Redesigning an antibody Fv against an EsaB/YukD family protein

The target is an EsaB/YukD family protein from Lachnospiraceae.

Target sequence: MILTDIYIPSVDEVFDFELDEHAQIKQIIKEIIEMIAKRTKSVSIGHEEDFLLYNMSKKTALREDTTLSLCGVVNGDRLMLI
Starting antibody: VH: QVQLQESGPGLVKPSETLSLTCTVSGGQSIHDYFAEGWIRQPPGKGLEWIGSIYESGNTYYNPSLKSRVTISVDTSKNQFSLKMNSMTAADTAVYYCARHFQIEVLYEGGSLWIFVIYWGQGTLVTVSS VL: QSALTQPPSVSGAPGQRVAISCTGSSANIGAGNPVHWYQQLPRTAPKLLIYGIYKRLSGVPDRFSGSQSGTSASLVITGLQPEDEADYFCQSNDSNILGLVFGTGTKVTVL

Predicted complex (target, then binder):
Amino acid sequence: MILTDIYIPSVDEVFDFELDEHAQIKQIIKEIIEMIAKRTKSVSIGHEEDFLLYNMSKKTALREDTTLSLCGVVNGDRLMLI
Amino acid sequence: QVQLQESGPGLVKPSETLSLTCTVSGGQSIHDYFAEGWIRQPPGKGLEWIGSIYESGNTYYNPSLKSRVTISVDTSKNQFSLKMNSMTAADTAVYYCARHFQIEVLYEGGSLWIFVIYWGQGTLVTVSS
Amino acid sequence: QSALTQPPSVSGAPGQRVAISCTGSSANIGAGNPVHWYQQLPRTAPKLLIYGIYKRLSGVPDRFSGSQSGTSASLVITGLQPEDEADYFCQSNDSNILGLVFGTGTKVTVL
């Protein structure tokens, strides 16, 4: 498990997450989208294929078909869901 | 919620220096994830990027304006500034401060995403004798 | 010269479809840099509408859609509404100026 802040421009909010670094990033994006929809009591902001997870701390985009650990994401990294 | 507010004189005499300040409030401080910049719009016309200052401290300016523009930041006041020397009537415009991202997507053949997420309300600057 | 080219105006009746083209060069759109779109209502600042070619901000109706191919991009508004009457600007990154390049702007008129 790693702790990250995720900024989501489409809703203009920062969310704190404890993420499984061995989970597929595509699945992590899907879970974030579902959590946002529940928390805002609104229609989903989109599907996982419409978004990219970007590591702001390392200034690099994360491929959806790999894991956080394989991309070198560590505790305290700042992410953006764009 | 982030807000940007321009301040400065609305009237500048020809050949003088324009000095504008943008105050950032209601959210994340300057240089947290963003670049800060200035964009102008002559009345009834389009948008022109003036320049930006990034988290690294690097500045980038529109080549057509670079010789007379300086952008700086004061993190203690959550402000950034524009100075533009040698103003002429052609510089009459609404001046916007702006906050934007720069994202490099290198693994997919390389593309650079730069887009403005926050705009100030704009301030009209008239250059007149 | 370093601006992206847009038609000066397009118009449609309520409920119709309008399209706004945005044409660049190999230094910007043609380099694979995505186009972003801004809406500017009268006497207000522009606001981000779509980023990354097609990604709508929260609160933007799904009747707004974007696409990009080659050196060009397009913003389409279906089901045109009176509140859509505004100026629309495209924008991308330009390798020659090492920064932002905006389109010439398109006024959308609802008849």

Every structure and every verdict on binding below is computed, not measured.

1. The starting antibody is the first baseline; H: marks its heavy chain and L: its light chain, each numbered straight through from its first residue. The first candidate is H:F101W, in CDR-H3, where the phenylalanine packs against the target's M80. Predicted binding shows no clear change, so the baseline stays. The tryptophan still covers M80, though H:Y107 loses its packing on the target's A61 and L62. Trading one large aromatic for another probably preserves most of what this position offers.

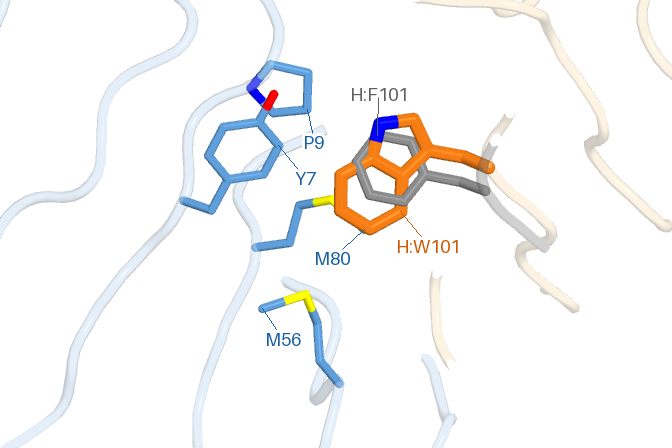
Close-up of H:F101W with the target's Y7, P9, M56 and M80; the old side chain is gray, the new one orange and the target's residues blue. Here and below, any dashes link polar atoms that lie close in one sampled model; the text follows the consensus of the predictions, so the two can differ.

2. The next candidate is H:D32Y + H:E104Y + L:Y54W. In CDR-H1, H:D32 forms a salt bridge with the target's R78. H:E104 in CDR-H3 lies near the target's Y54 and A61, and L:Y54 in CDR-L2 is close to its E49. Predicted binding is far weaker, and the baseline is kept. The model settles on no reliable placement, so there are no new contacts to read. One likely factor is that tyrosine, being uncharged, cannot replace the aspartate's charge pairing with R78, but the three replacements are not separated.

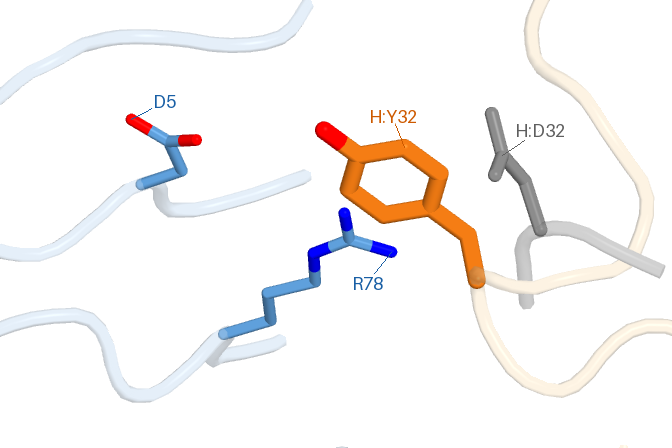
Close-up of H:D32Y laid onto the baseline's pose, with the target's D5 and R78.

3. Now the candidate is H:Y33E + H:I103W + L:Y51I. H:Y33 in CDR-H1 packs on the target's M56 and hydrogen-bonds to its R78; H:I103 in CDR-H3 packs on Y54 and I82. L:Y51, a framework residue, packs on I82 and hydrogen-bonds to that residue's backbone. By the model, this candidate is much less likely to bind, and the baseline does not move. Again the complex cannot be placed with confidence. Isoleucine at L:51 offers neither tyrosine's hydrogen bond nor its aromatic surface, which may contribute, though the blame cannot be divided.

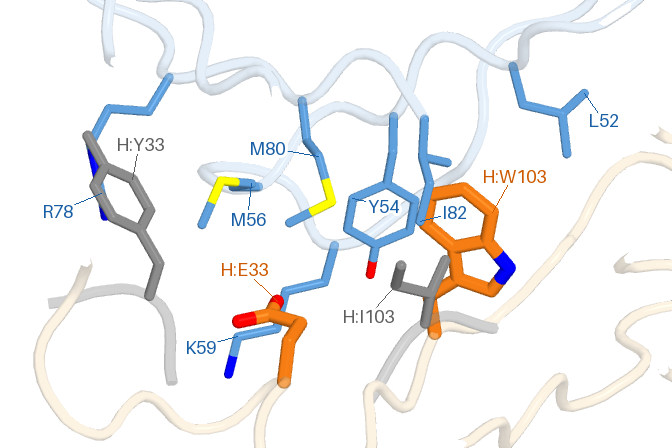
Close-up of H:Y33E and H:I103W with the target's L52, Y54, M56, K59, R78, M80 and I82.

4. H:Y33I + H:Y118W + L:K55E returns to H:Y33, with its packing on the target's M56 and hydrogen bond to R78. H:Y118, in CDR-H3, sits near the target's Y7, and L:K55, in CDR-L2, near its D50 and F51. The trio is predicted to destabilize the complex, so the baseline remains. No trustworthy pose shows what the new side chains do. Still, L:K55E puts a negative charge near the acidic D50, where repulsion is a reasonable suspicion.

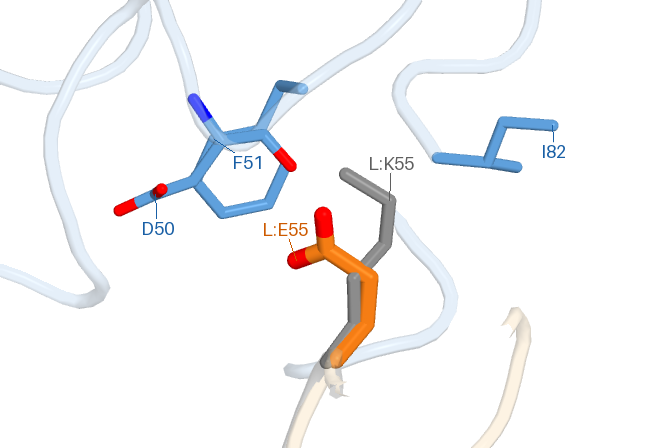
Close-up of L:K55E laid onto the baseline's pose, with the target's D50, F51 and I82.

5. A single replacement follows: H:Q28S, in CDR-H1. The glutamine makes only light contact with the target's Y7 and V14. Predicted binding is stronger, and this candidate becomes the new baseline. The serine also touches lightly, now near D12 as well as Y7 and V14. On the light chain, L:R56 gains packing on the target's D50 and a hydrogen bond from its own backbone to that residue. A smaller side chain may simply fit more easily here; the contacts do not explain how the change reaches L:R56.

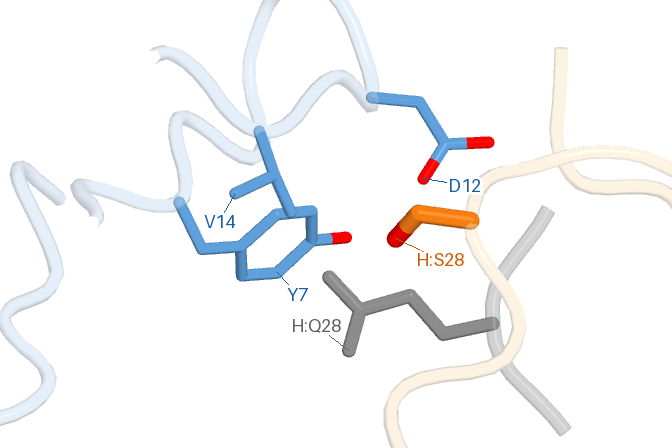
Close-up of H:Q28S, the old binder laid onto the new pose, with the target's Y7, D12 and V14.

6. The candidate H:Y33D + H:A35I + H:L106T starts from that baseline, where H:Y33 packs on the target's M56 and M80. H:A35, also in CDR-H1, has no steady contact, and H:L106 in CDR-H3 only brushes T60. Predicted binding is essentially level, so the baseline is retained. H:D33 keeps M56 and forms salt bridges with the target's K59 and R78, while neither other newcomer makes steady contact. The new charge pairs may offset the lost aromatic packing.

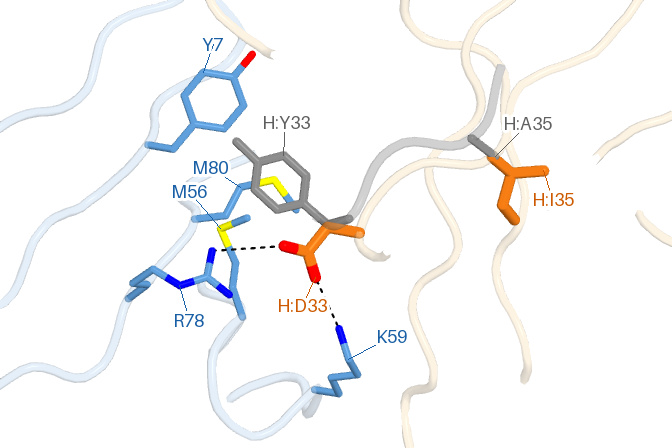
Close-up of H:Y33D and H:A35I with the target's Y7, M56, K59, R78 and M80.

7. Next comes H:I30L + H:F34Y + L:R56M. Both CDR-H1 residues, H:I30 and H:F34, pack on the target's Y7. L:R56 in CDR-L2 forms a salt bridge with D50, packs on it and hydrogen-bonds to it through its own backbone. The model predicts weaker binding, and the baseline stands. The pose shifts: H:L30 and H:Y34 touch only lightly, L:M56 sits near the target's S10, and H:V105 no longer packs on A61. Methionine carries no charge to pair with D50, a probable part of the loss, but one that cannot be isolated.

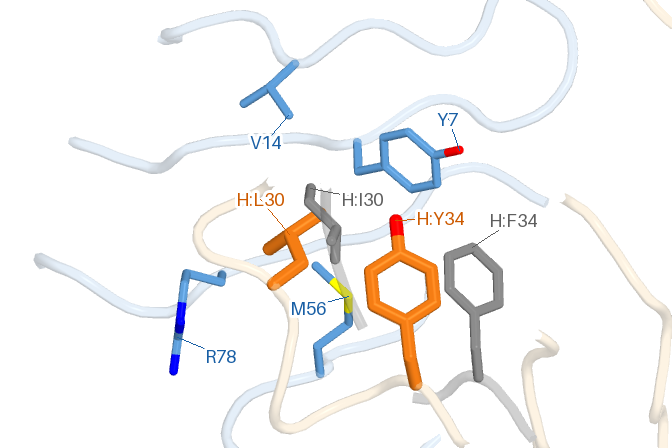
Close-up of H:I30L and H:F34Y with the target's Y7, V14, M56 and R78.

8. This candidate is H:F34Y + H:I117Y + L:Y51W. H:F34 packs on the target's Y7, while H:I117 in CDR-H3 only grazes P9. L:Y51 packs on I82 and hydrogen-bonds to the backbones of D50 and I82. The combination is predicted to stabilize the complex greatly, and it becomes the new baseline. H:Y34 has no steady contact, but H:Y117 packs on P9 and L:W51 covers both L52 and I82, with H:I103 now also on L52. The wider aromatic surface over nonpolar residues probably outweighs L:Y51's lost hydrogen bonds, though no single replacement can be credited.

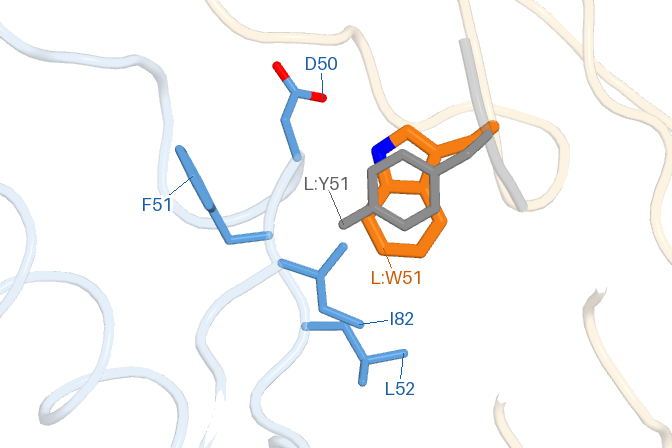
Close-up of L:Y51W with the target's D50, F51, L52 and I82.

9. H:G26A + H:Y33L + H:V105P is built on the new baseline. H:G26 in CDR-H1 lies close to the target's D12, H:Y33 packs on M56, and H:V105 in CDR-H3 packs on A61. Binding becomes less likely, by the model, so the baseline holds. H:L33 actually packs on more residues, Y54, M56 and M80, yet H:P105 has only slight contact with A61, and the backbone hydrogen bond between H:E104 and A61 disappears. Proline's stiffness may disturb the loop there, but the trial does not isolate it.

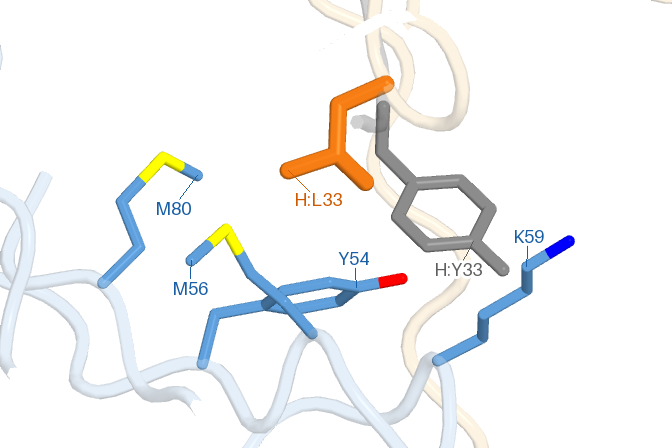
Close-up of H:Y33L with the target's Y54, M56, K59 and M80.

10. Three CDR-H3 replacements come together in H:I103Q + H:L106T + H:Y107F. H:I103 packs on the target's L52, Y54 and I82; H:L106 lies near T60; H:Y107 packs on A61, L62 and R63. Predicted binding drops sharply, leaving the baseline in place. H:Q103 keeps only Y54, H:T106 has no steady contact, and H:F107 keeps only A61. H:Y34 gains a hydrogen bond to Y7, which evidently does not compensate. Polar glutamine is likely a poorer match for nonpolar L52 and I82.

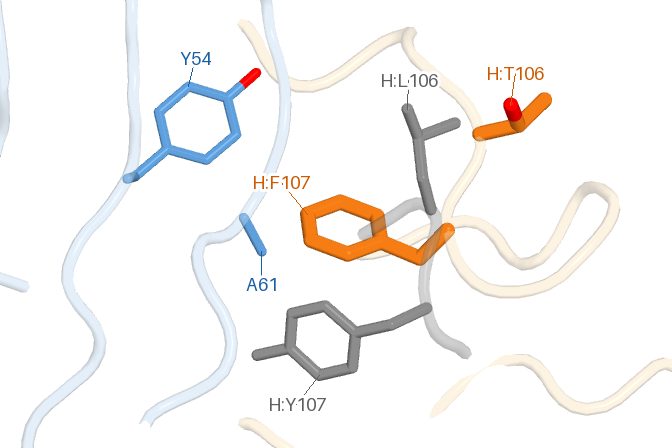
Close-up of H:L106T and H:Y107F, the old binder laid onto the new pose, with the target's Y54 and A61.

11. In H:W113I + L:W51I + L:R56N, the CDR-H3 residue H:W113 starts out packed on the target's L52, and L:W51 on L52 and I82. L:R56 forms salt bridges with E49 and D50, and also packs on D50 and bonds to it through its backbone. The candidate is predicted to destabilize the complex, and the baseline is unchanged. The pose shifts; H:I113 has no steady contact, L:I51 keeps only I82, and L:N56 merely nears F51. Neutral asparagine cannot form the arginine's salt bridges, a likely contributor beside the lost aromatic surface.

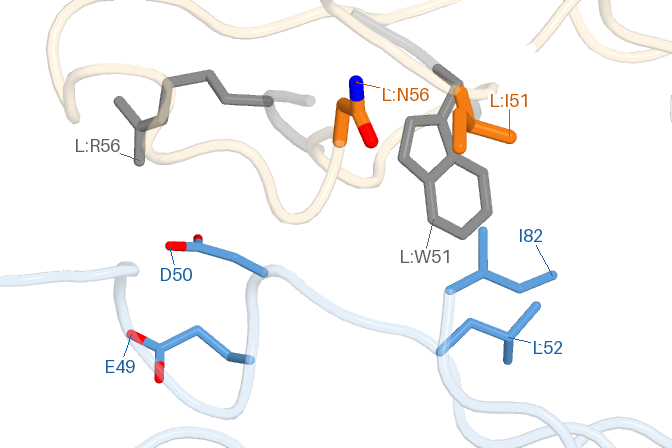
Close-up of L:W51I and L:R56N with the target's E49, D50, L52 and I82.

12. The candidate H:I30H + H:D32N + H:L106R changes residues that do little in this baseline: H:I30 lies near the target's R78, H:D32 has no steady contact, and H:L106 is near T60. Predicted binding is about equal, and the baseline carries on. H:H30 and H:N32 make slight contact with R78, while H:R106 packs on T60. With few contacts to lose, little change is unsurprising.

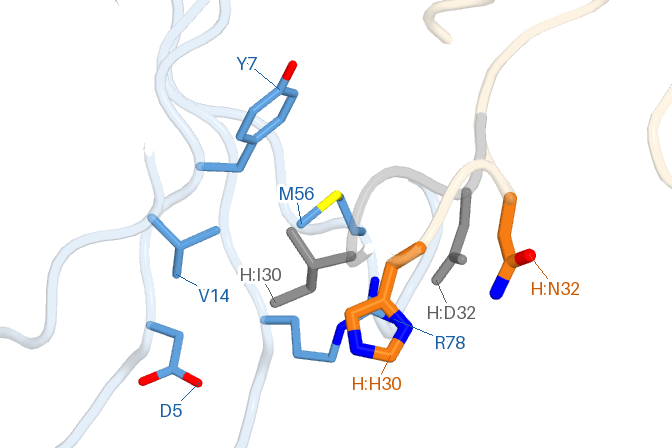
Close-up of H:I30H and H:D32N with the target's D5, Y7, V14, M56 and R78.

13. H:F101M + H:L106I + H:F115H stays within CDR-H3. H:F101 now packs on the target's P9 and I82, H:L106 is near T60, and H:F115 lies near I82. The model makes binding much less likely, so the baseline persists. H:M101 keeps P9 but not I82, H:I106 sits much as leucine did, and H:H115 has no steady contact. H:I103 and H:V105 also lose their packing on L52 and A61. Reduced nonpolar cover over I82 is a plausible cause, shared among the replacements.

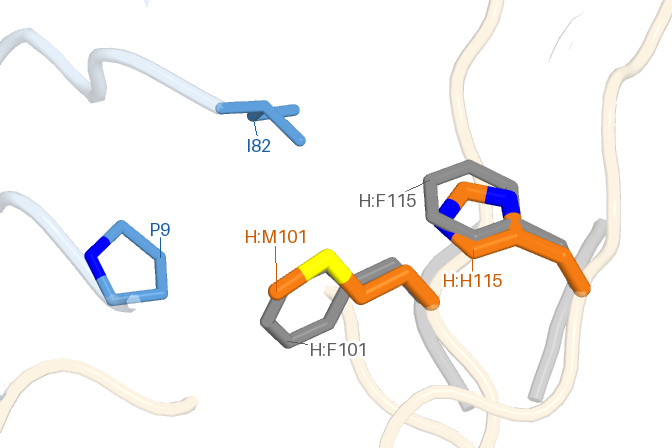
Close-up of H:F101M and H:F115H with the target's P9 and I82.

14. Here the candidate is H:Y107H + L:K55G + L:S58F. H:Y107 packs on the target's A61, L62 and R63. L:K55 hydrogen-bonds to the backbones of E49 and F51 and packs on D50 and L52; L:S58, also in CDR-L2, hydrogen-bonds to the backbone of I45. Predicted binding is far weaker, and the baseline survives. H:H107 has no steady contact, L:G55 is merely near D50, and L:F58 packs on I36, A37 and F51. Glycine has no side chain to replace lysine's bonds, one likely cost among several.

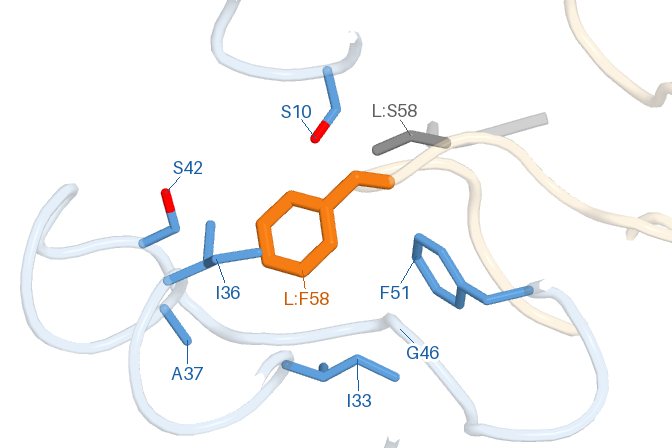
Close-up of L:S58F with the target's S10, I33, I36, A37, S42, G46 and F51.

15. L:K55S tests that lysine position alone, beginning from the same hydrogen bonds to the backbones of the target's E49 and F51 and the same packing on D50 and L52. The replacement is predicted to destabilize the complex severely, and the baseline is not replaced. L:S55 packs only on D50, and H:I103 loses L52, although H:Y33 gains packing on Y7. Serine is shorter and uncharged, so it probably cannot supply lysine's reach or its positive charge beside acidic E49 and D50.

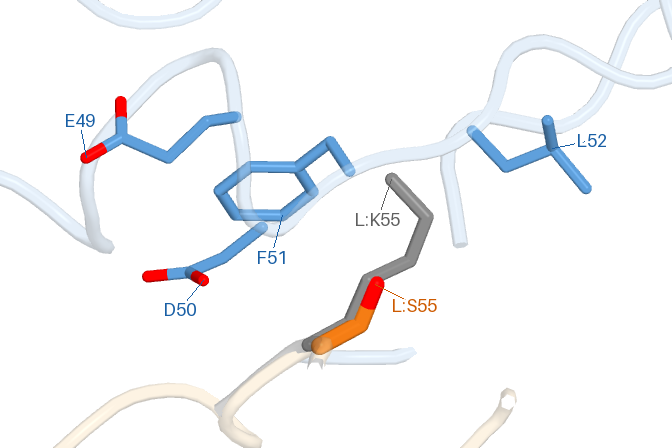
Close-up of L:K55S with the target's E49, D50, F51 and L52.

The best design overall is the baseline set by H:F34Y + H:I117Y + L:Y51W, which also carries H:Q28S. Its predicted binding is far stronger than the starting antibody's.

Final antibody: VH: QVQLQESGPGLVKPSETLSLTCTVSGGSSIHDYYAEGWIRQPPGKGLEWIGSIYESGNTYYNPSLKSRVTISVDTSKNQFSLKMNSMTAADTAVYYCARHFQIEVLYEGGSLWIFVYYWGQGTLVTVSS VL: QSALTQPPSVSGAPGQRVAISCTGSSANIGAGNPVHWYQQLPRTAPKLLIWGIYKRLSGVPDRFSGSQSGTSASLVITGLQPEDEADYFCQSNDSNILGLVFGTGTKVTVL

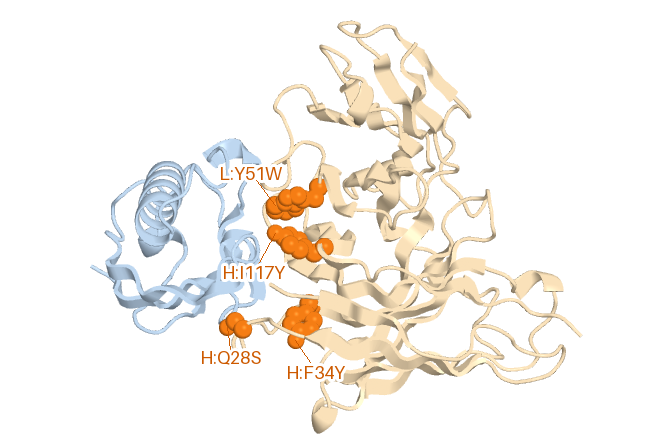
The whole final complex, with the target pale blue, the binder pale orange and the side chains that differ from the start shown as orange spheres.

What the predictions favor

On the light chain, the predictions favor a long, positively charged side chain at L:55, facing the target's E49 and D50. This is the clearest lesson, because serine alone is costly there, and glutamate and glycine appear only in losing groups. Arginine at L:56 looks valuable for the same acidic pair, though its neutral substitutes were never tried alone. At L:51, a broad aromatic over L52 and I82 seems best, with isoleucine in weaker candidates both times.

In CDR-H3, the predictions favor nonpolar cover: isoleucine at H:103 for L52, Y54 and I82, valine at H:105 for A61, and large aromatics at H:101, H:107, H:113 and H:117. Tryptophan at H:101 is tolerated in the starting design; the other evidence comes from grouped replacements. H:106 is more forgiving, as both threonine and arginine appear in candidates that hold level.

In CDR-H1, small serine at H:28 is favored on its own evidence. Tyrosine at H:33 is a sensible default over M56, although aspartate can hold level by pairing with K59 and R78. The things to avoid are acidic or short side chains at L:55, loss of charge at L:56 and, more tentatively, polar side chains at H:103 or proline at H:105.